User: How does this starting minibinder sit on its target, a DUF4376 domain-containing protein from Oxalobacter?

Target: MKYGIAINGKFALINEDENRIRKTITLCMPQYSAAQIKTYDDSEVEQGHDGNWYEKGHAPQRPLEEIKVAKLIELGTAFEKASQTAHCLSSAGFEINADEKANRNIEGLVLVLKPEESTLFRSYDNSFHKVTKEQLEMMRKEIAVNSQRLCQIKWQIEAAIDVAETLDELNAINVAF

Starting design: MSLRRQLRMNQEFVVDAKDLLRTVTFSNPSEAHVRSLVRQAEGNIAMLQAMIDLGFAKGMPDD

Computed backbone of the complex, before any changes:
């Protein structure tokens, strides 16, 4: 049971003890009167996201633009994680790391190998394979294709966030790679 | 009304209003209003105490 004075559905003051409401009016808010005090069941009032109390159904919605910004931050964090843990199947016959560090390591190997030379290469599952310079060059292309795939997923989610017009639409967007 | 009585009324107001600020939930403008009244009463207390200390309540009732 709560007691309070609501103006256009927003409480100026509210408390479980009516005598505290009466004392507040007398001491601090003589523009109100005890006749304006209404009694509410707990189900007839709600606390808004701003911390203020409202009659049921009068609490303001969170601005959609704030929720979109938060969703975009979530997306950026998820994209970075997906990029750092990326892997893909190579035409060389095994799974390779496809993150930026893996790409740089392959670049280095391509720079130092002579055309007929091979080297040991560590796969995603930590097994070792003898690979040629040509296979390493193809791995760079395969990593780039995988990176583009992640970017396309990111751009699709960004577009969905941008066009969302309701909270329900925005909450339905799954940020996953 | 005597200066001492005015001082006592302002002191009681500050105690009561601070208790209401701790216990009652206000809208943001309503809370700011009550806090402003408390600050005003605290200023009144300082002024009234200074007047009493200077002897302006001499010979007056303590009620």
């Amino acid at each position: 049971m709560k007691y309070g004075i609501a103006i256009n559905g927003k409480f100026a003051l509210i408390n479980e003890d009516e005598n505290r409401i009466r004392k507040t009016i007398t001491l601090c808010m003589p523009q109100y009167s005890a006749a304006q005090i209404k009694t509410y069941d707990d189900s007839e009032v709600e606390q808004g996201h701003d911390g203020n109390w409202y009659e049921k159904g009068h609490a303001p919605q969170r601005p959609l633009e704030e929720i979109k910004v938060a969703k975009l931050i979530e997306l950026g964090t998820a994209f970075e994680k997906a990029s750092q843990t990326a892997h893909c199947l190579s035409s060389a016959g095994f799974e390779i790391n496809a993150d930026e560090k893996a790409n740089r390591n392959i670049e280095g190997l391509v720079l130092v190998l002579k055309p007929e030379e091979s080297t040991l290469f560590r796969s995603y599952d930590n097994s070792f394979h003898k690979v040629t310079k040509e296979q390493l060059e193809m791995m760079r292309k395969e990593i780039a294709v995988n990176s583009q795939r992640l970017c396309q997923i990111k751009w699709q989610i960004e577009a969905a966030i941008d066009v969302a017009e309701t909270l329900d639409e925005l909450n339905a967007i799954n940020v996953a790679f | 009304m005597s200066l001492r009585r005015q001082l006592r009324m302002n002191q009681e107001f500050v105690v009561d209003a601070k208790d209401l600020l701790r216990t009652v939930t206000f809208s943001n403008p309503s809370e700011a209003h009550v806090r402003s009244l408390v600050r005003q009463a605290e200023g009144n207390i300082a002024m009234l105490q200074a007047m009493i200390d200077l002897g302006f309540a001499k010979g007056m009732p303590d009620d």

Expert: Two binder helices rest against the target helix spanning Arg20 to Cys28, while the loop between them forms backbone hydrogen bonds with a target strand at Ala12 and Ile14. All structures and outcomes here are computed, so experiments might show something different.

User: The binder's Val24 touches target Asn15 and Arg20, its Phe26 target Leu13, Thr24 and Met29, and its Ser27 target Ala12. Would valine 24 to serine, phenylalanine 26 to methionine and serine 27 to glutamate leave predicted binding unaffected?

Expert: No, it would drop sharply, with no reliable placement on the target. Losing hydrophobic loop packing may contribute, but the mutations' effects can't be separated.

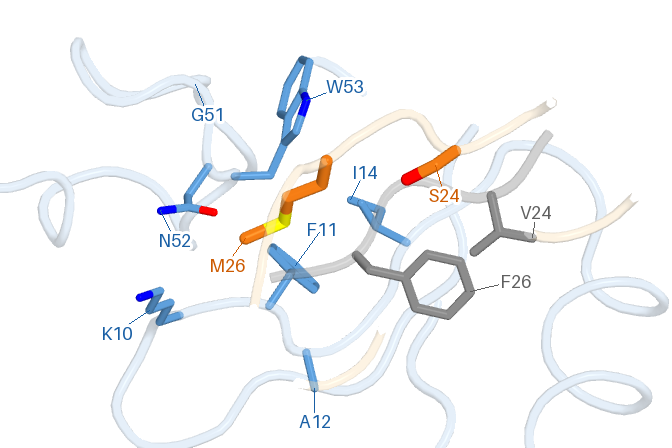
Phenylalanine 26 to methionine and valine 24 to serine on the earlier pose, with old side chains gray, new ones orange and target residues, including Ala12 and Ile14, blue. Throughout, dashed lines are the polar contacts of just the one model drawn; only those that persist from model to model count as bonds in the text.

User: In the binder's second helix, Val34 touches target Cys28. Is valine 34 to isoleucine predicted to strengthen or weaken binding?

Expert: It is predicted to strengthen it, making this the running best. Ile34 meets the same cysteine, and its extra carbon probably fills the space more snugly.

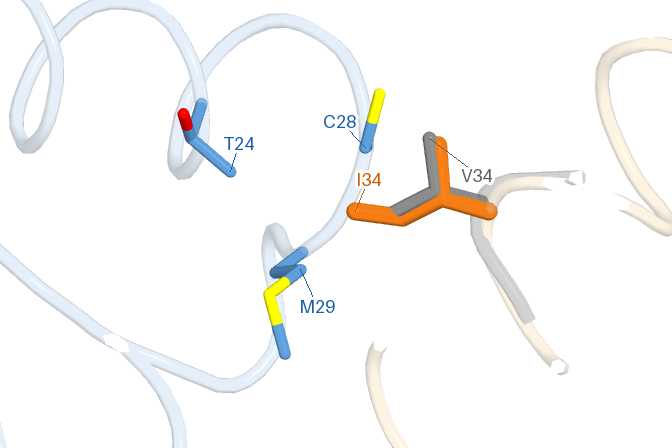
Valine 34 to isoleucine beside target Thr24, Cys28 and Met29.

User: Binder Asp16 forms a salt bridge with target Lys23, while binder Thr23 and His33 hydrogen-bond to target Asn15 and Cys28, respectively. What do aspartate 16 to glycine, threonine 23 to isoleucine and histidine 33 to asparagine do to predicted affinity?

Expert: They lower it greatly, and no convincing complex forms. Glycine cannot make the salt bridge and may loosen the first helix, though any of the three could be responsible.

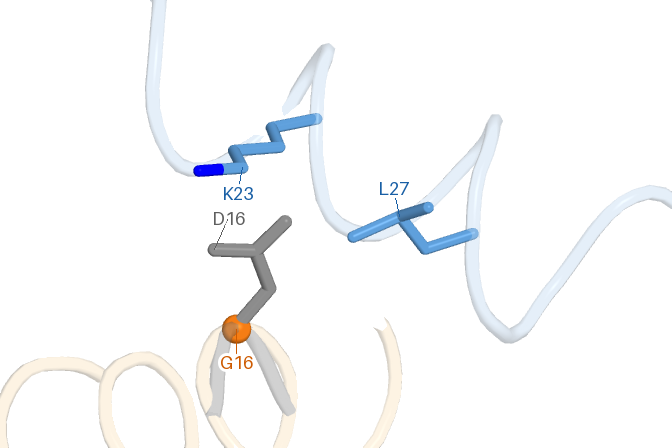
Aspartate 16 to glycine, overlaid on the earlier pose near target Lys23 and Leu27.

User: Gln11, in the binder's first helix, has no lasting target contact. Would glutamine 11 to glutamate leave predicted binding unaffected?

Expert: Yes, essentially. Glutamate finds no steady partner either, which probably explains it. The running best keeps Gln11.

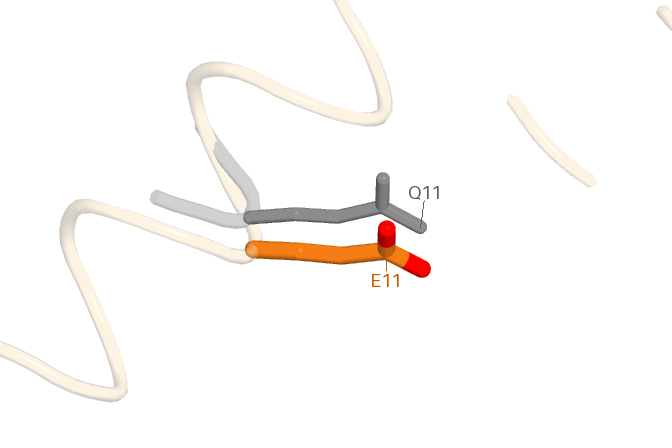
Glutamine 11 to glutamate, with no target residue close enough to draw.

User: Binder His33 hydrogen-bonds to the backbone of target Cys28. Is histidine 33 to glutamine expected to strengthen or weaken binding?

Expert: It is expected to weaken it greatly. Glutamine keeps that bond and adds one to target Gln31, so the contacts don't explain the loss.

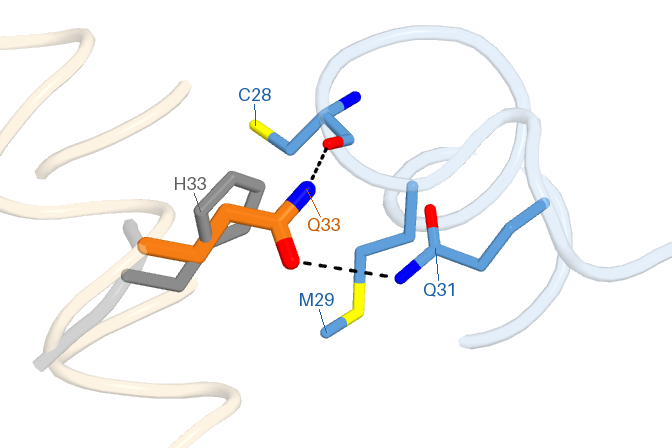
Histidine 33 to glutamine beside target Cys28, Met29 and Gln31.

User: Binder Phe13 rests on target Leu27 and Cys28. What does phenylalanine 13 to asparagine do to modelled affinity, alongside aspartate 16 to asparagine at the salt bridge and phenylalanine 26 to asparagine by target Leu13?

Expert: Together they lower it steeply, leaving the binder's position uncertain. Small, neutral amides probably replace neither the aromatic packing nor the charge.

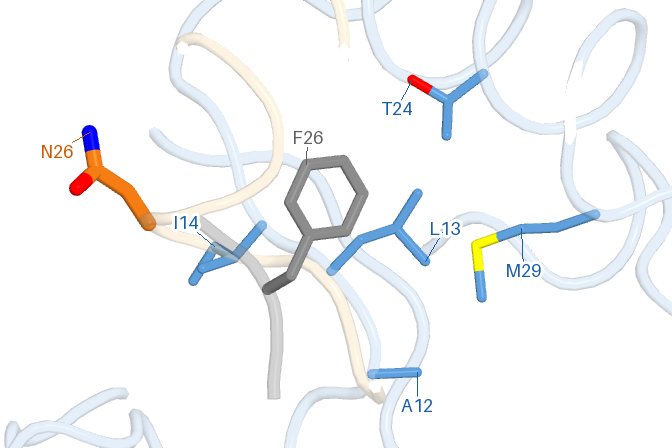
Phenylalanine 26 to asparagine on the earlier pose, near target Leu13, Thr24 and Met29.

User: Binder Ala17 only grazes target Cys28, while binder Ile34 and Leu37 press against it. Would alanine 17 to leucine, isoleucine 34 to methionine and leucine 37 to methionine leave computed binding unchanged?

Expert: No, it would fall a long way, with no dependable pose. Longer side chains converging on one cysteine may overcrowd it, even though all are hydrophobic.

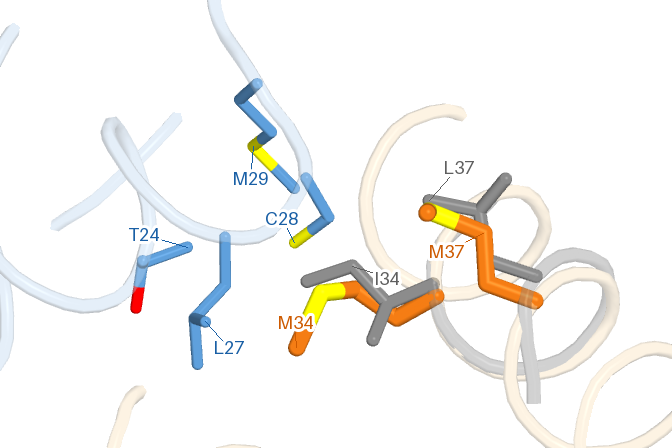
Isoleucine 34 to methionine and leucine 37 to methionine around target Leu27 and Cys28.

User: Binder Thr25 pairs backbones with target Ile14 and touches both it and target Trp53, while binder Met47 and Met60 lack steady target contacts. Do threonine 25 to serine, methionine 47 to asparagine and methionine 60 to glutamate strengthen or weaken predicted binding?

Expert: They strengthen it, and all three join Ile34 in the running best. Ser25 keeps the backbone bond but sheds the packing, and the other two still have no target partner. These contacts offer no clear reason for the gain.

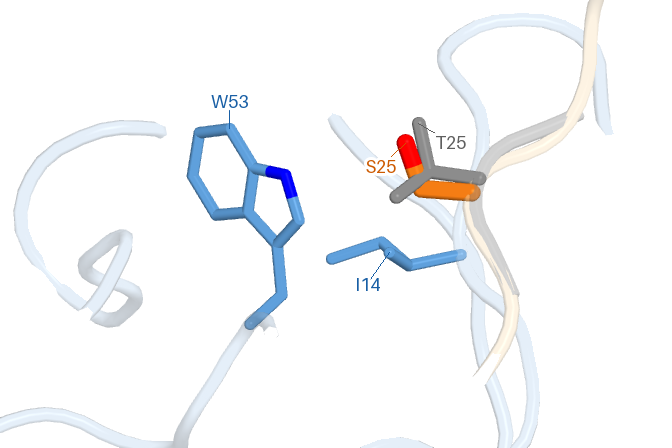
Threonine 25 to serine beside target Ile14 and Trp53.

User: What does reverting serine 25 to threonine, at that backbone bond to target Ile14, do to predicted affinity?

Expert: It lowers it, although packing against target Ile14 and Trp53 returns. Serine therefore helps in its own right and stays, perhaps because a small, unbranched side chain lets the loop settle against the strand.

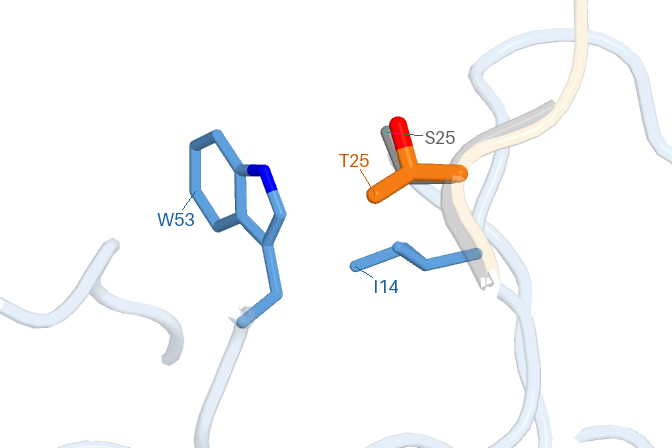
Serine 25 to threonine beside target Ile14 and Trp53.

User: Binder Phe13 touches target Leu27 and Cys28, binder Ser25 target Ile14, and binder Phe26 target Leu13 and Thr24. Would phenylalanine 13 to asparagine, serine 25 to threonine and phenylalanine 26 to valine leave modelled binding unaffected?

Expert: No, it would drop heavily, and no clear docking emerges. Threonine is unfavorable by itself, and removing both rings probably compounds that.

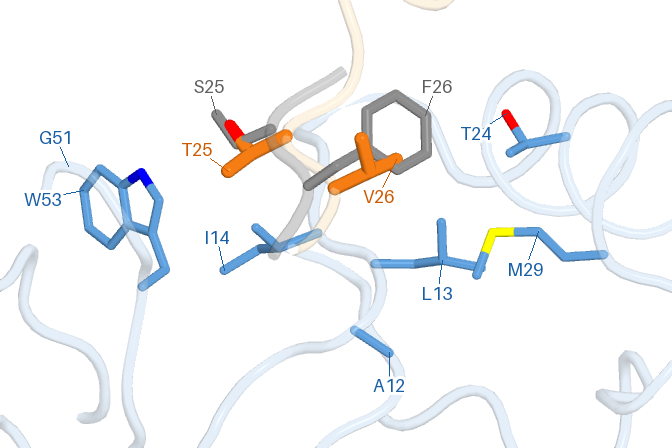
Phenylalanine 26 to valine and serine 25 to threonine near target Leu13, Ile14 and Thr24.

User: Binder Leu20 lies against target Arg20, Lys23 and Thr24, while binder Ser27 and Leu37 meet target Ala12 and Cys28, respectively. Do leucine 20 to valine, serine 27 to threonine and leucine 37 to glutamate strengthen or weaken predicted binding?

Expert: They weaken it severely, leaving the contacts unresolved. Valine's shorter reach and a charge in a hydrophobic patch are plausible causes, but neither is isolated.

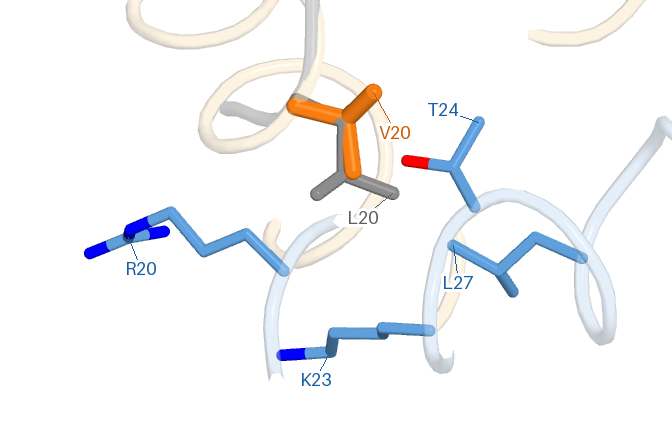
Leucine 20 to valine beside target Arg20, Lys23 and Thr24.

User: What does leucine 20 to glycine alone, against that same stretch of target helix, do to computed affinity?

Expert: It lowers it drastically, and the binder has no trustworthy pose. Leucine probably covers the nonpolar stems of target Arg20 and Lys23, whereas glycine offers no side chain and tends to destabilize helices.

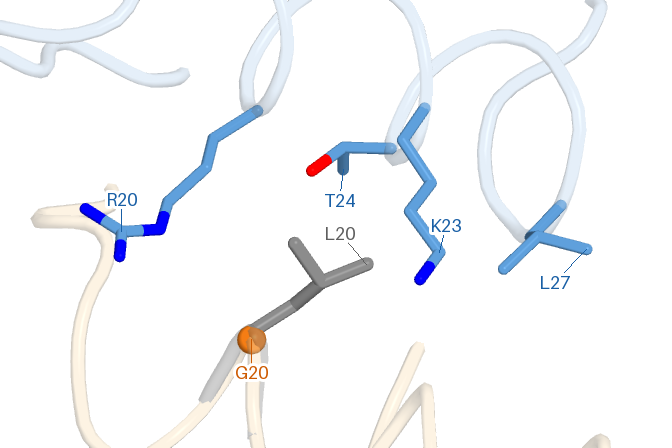
Leucine 20 to glycine on the earlier pose, facing target Arg20, Lys23 and Thr24.

User: Binder Asp16 contacts target Lys23 and Leu27, binder Ser25 target Ile14, and binder Ile34 target Cys28. Would aspartate 16 to proline, serine 25 to phenylalanine and isoleucine 34 to valine leave predicted binding unchanged?

Expert: No, it would fall sharply. Phe25 keeps the backbone bond and packs against target Ile14, Gly51, Asn52 and Trp53, and Val34 still reaches the cysteine. But Pro16 touches only target Leu27, and binder Ser30 loses its hydrogen bond to target Ala12. The lost salt bridge, helix strain from proline and the shorter valine may all contribute.

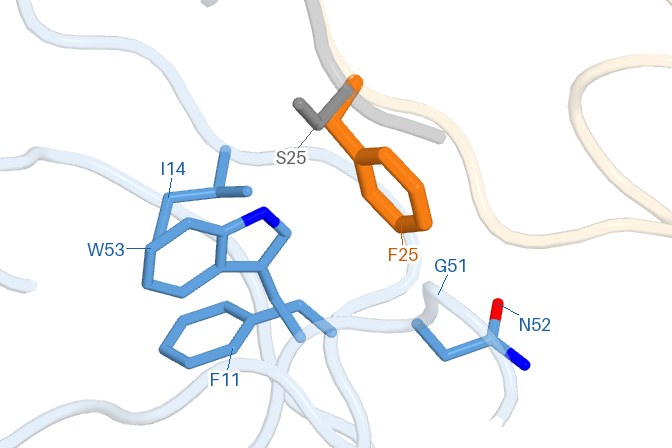
Serine 25 to phenylalanine among target Ile14, Gly51, Asn52 and Trp53.

User: Binder Ser27 sits against target Ala12, their backbones hydrogen-bonded. Is serine 27 to phenylalanine predicted to strengthen or weaken binding?

Expert: It is predicted to weaken it greatly, with no settled binding arrangement. A bulky ring probably cannot fit where the backbones approach so closely.

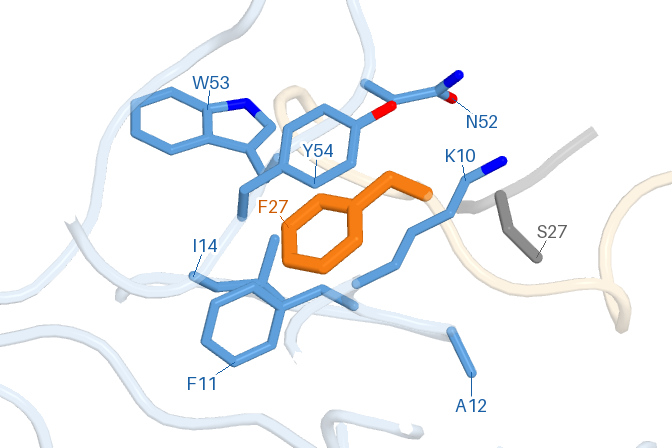
Serine 27 to phenylalanine, overlaid on the earlier pose near target Ala12, Asn52 and Trp53.

User: What does serine 25 to leucine, where the binder pairs with target Ile14, do to expected affinity?

Expert: It lowers it substantially, and the design cannot be placed reliably. As with threonine and phenylalanine, the likely lesson is that extra bulk doesn't suit this position.

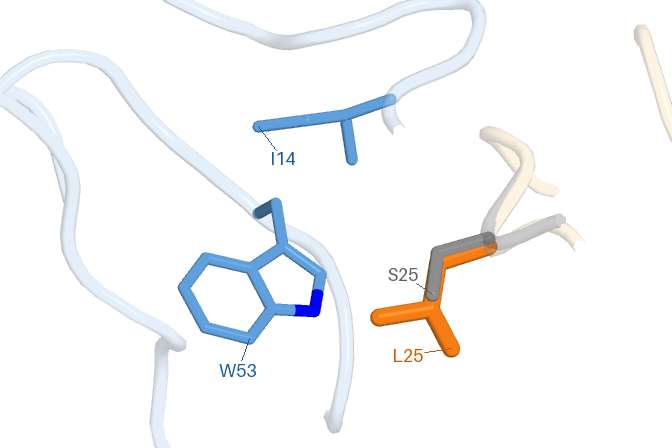
Serine 25 to leucine on the earlier pose, beside target Ile14 and Trp53.

User: Pro29, near the start of the binder's second helix, has no persistent target contact. Would proline 29 to glutamate leave predicted binding unaffected?

Expert: No, it would rise, and this becomes the running best. Glu29 forms a salt bridge with target Lys10, probably adding an anchor at the interface's edge.

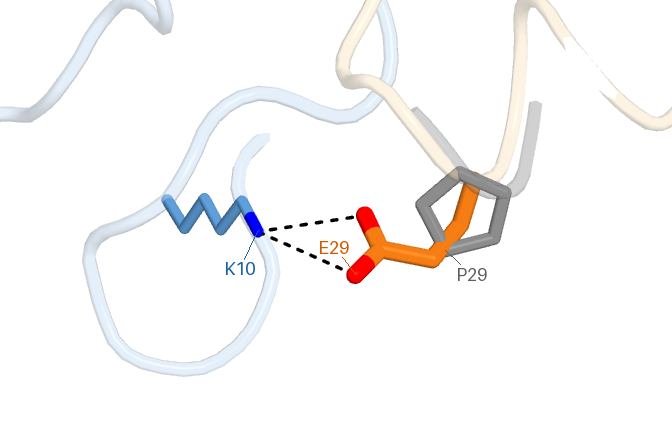
Proline 29 to glutamate beside target Lys10.

User: Which design is best overall, and what does this target want?

Expert: The best carries Ser25, Glu29, Ile34, Asn47 and Glu60, with a confidently modelled interface and far better predicted binding than the start.

Final design: MSLRRQLRMNQEFVVDAKDLLRTVSFSNESEAHIRSLVRQAEGNIANLQAMIDLGFAKGEPDD

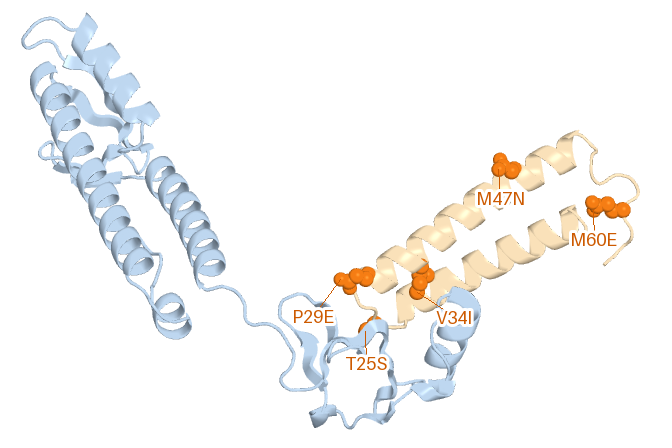
The final complex, with the target pale blue, the binder pale orange and side chains differing from the start as orange spheres.

The predictions favor hydrophobic cover for the target helix from binder Phe13, Leu20, Ile34 and Leu37, with binder Phe26 reaching target Leu13 and Thr24. Of these, only positions 20 and 34 have support from single mutations. They also favor small serines at binder positions 25 and 27 for backbone pairing, histidine at 33, and acidic residues at 16 and 29 facing target Lys23 and Lys10, though Asp16 is never changed alone. They argue against adding bulk at those serines, stripping or crowding the hydrophobic patch, and assuming that extra contacts make a better design.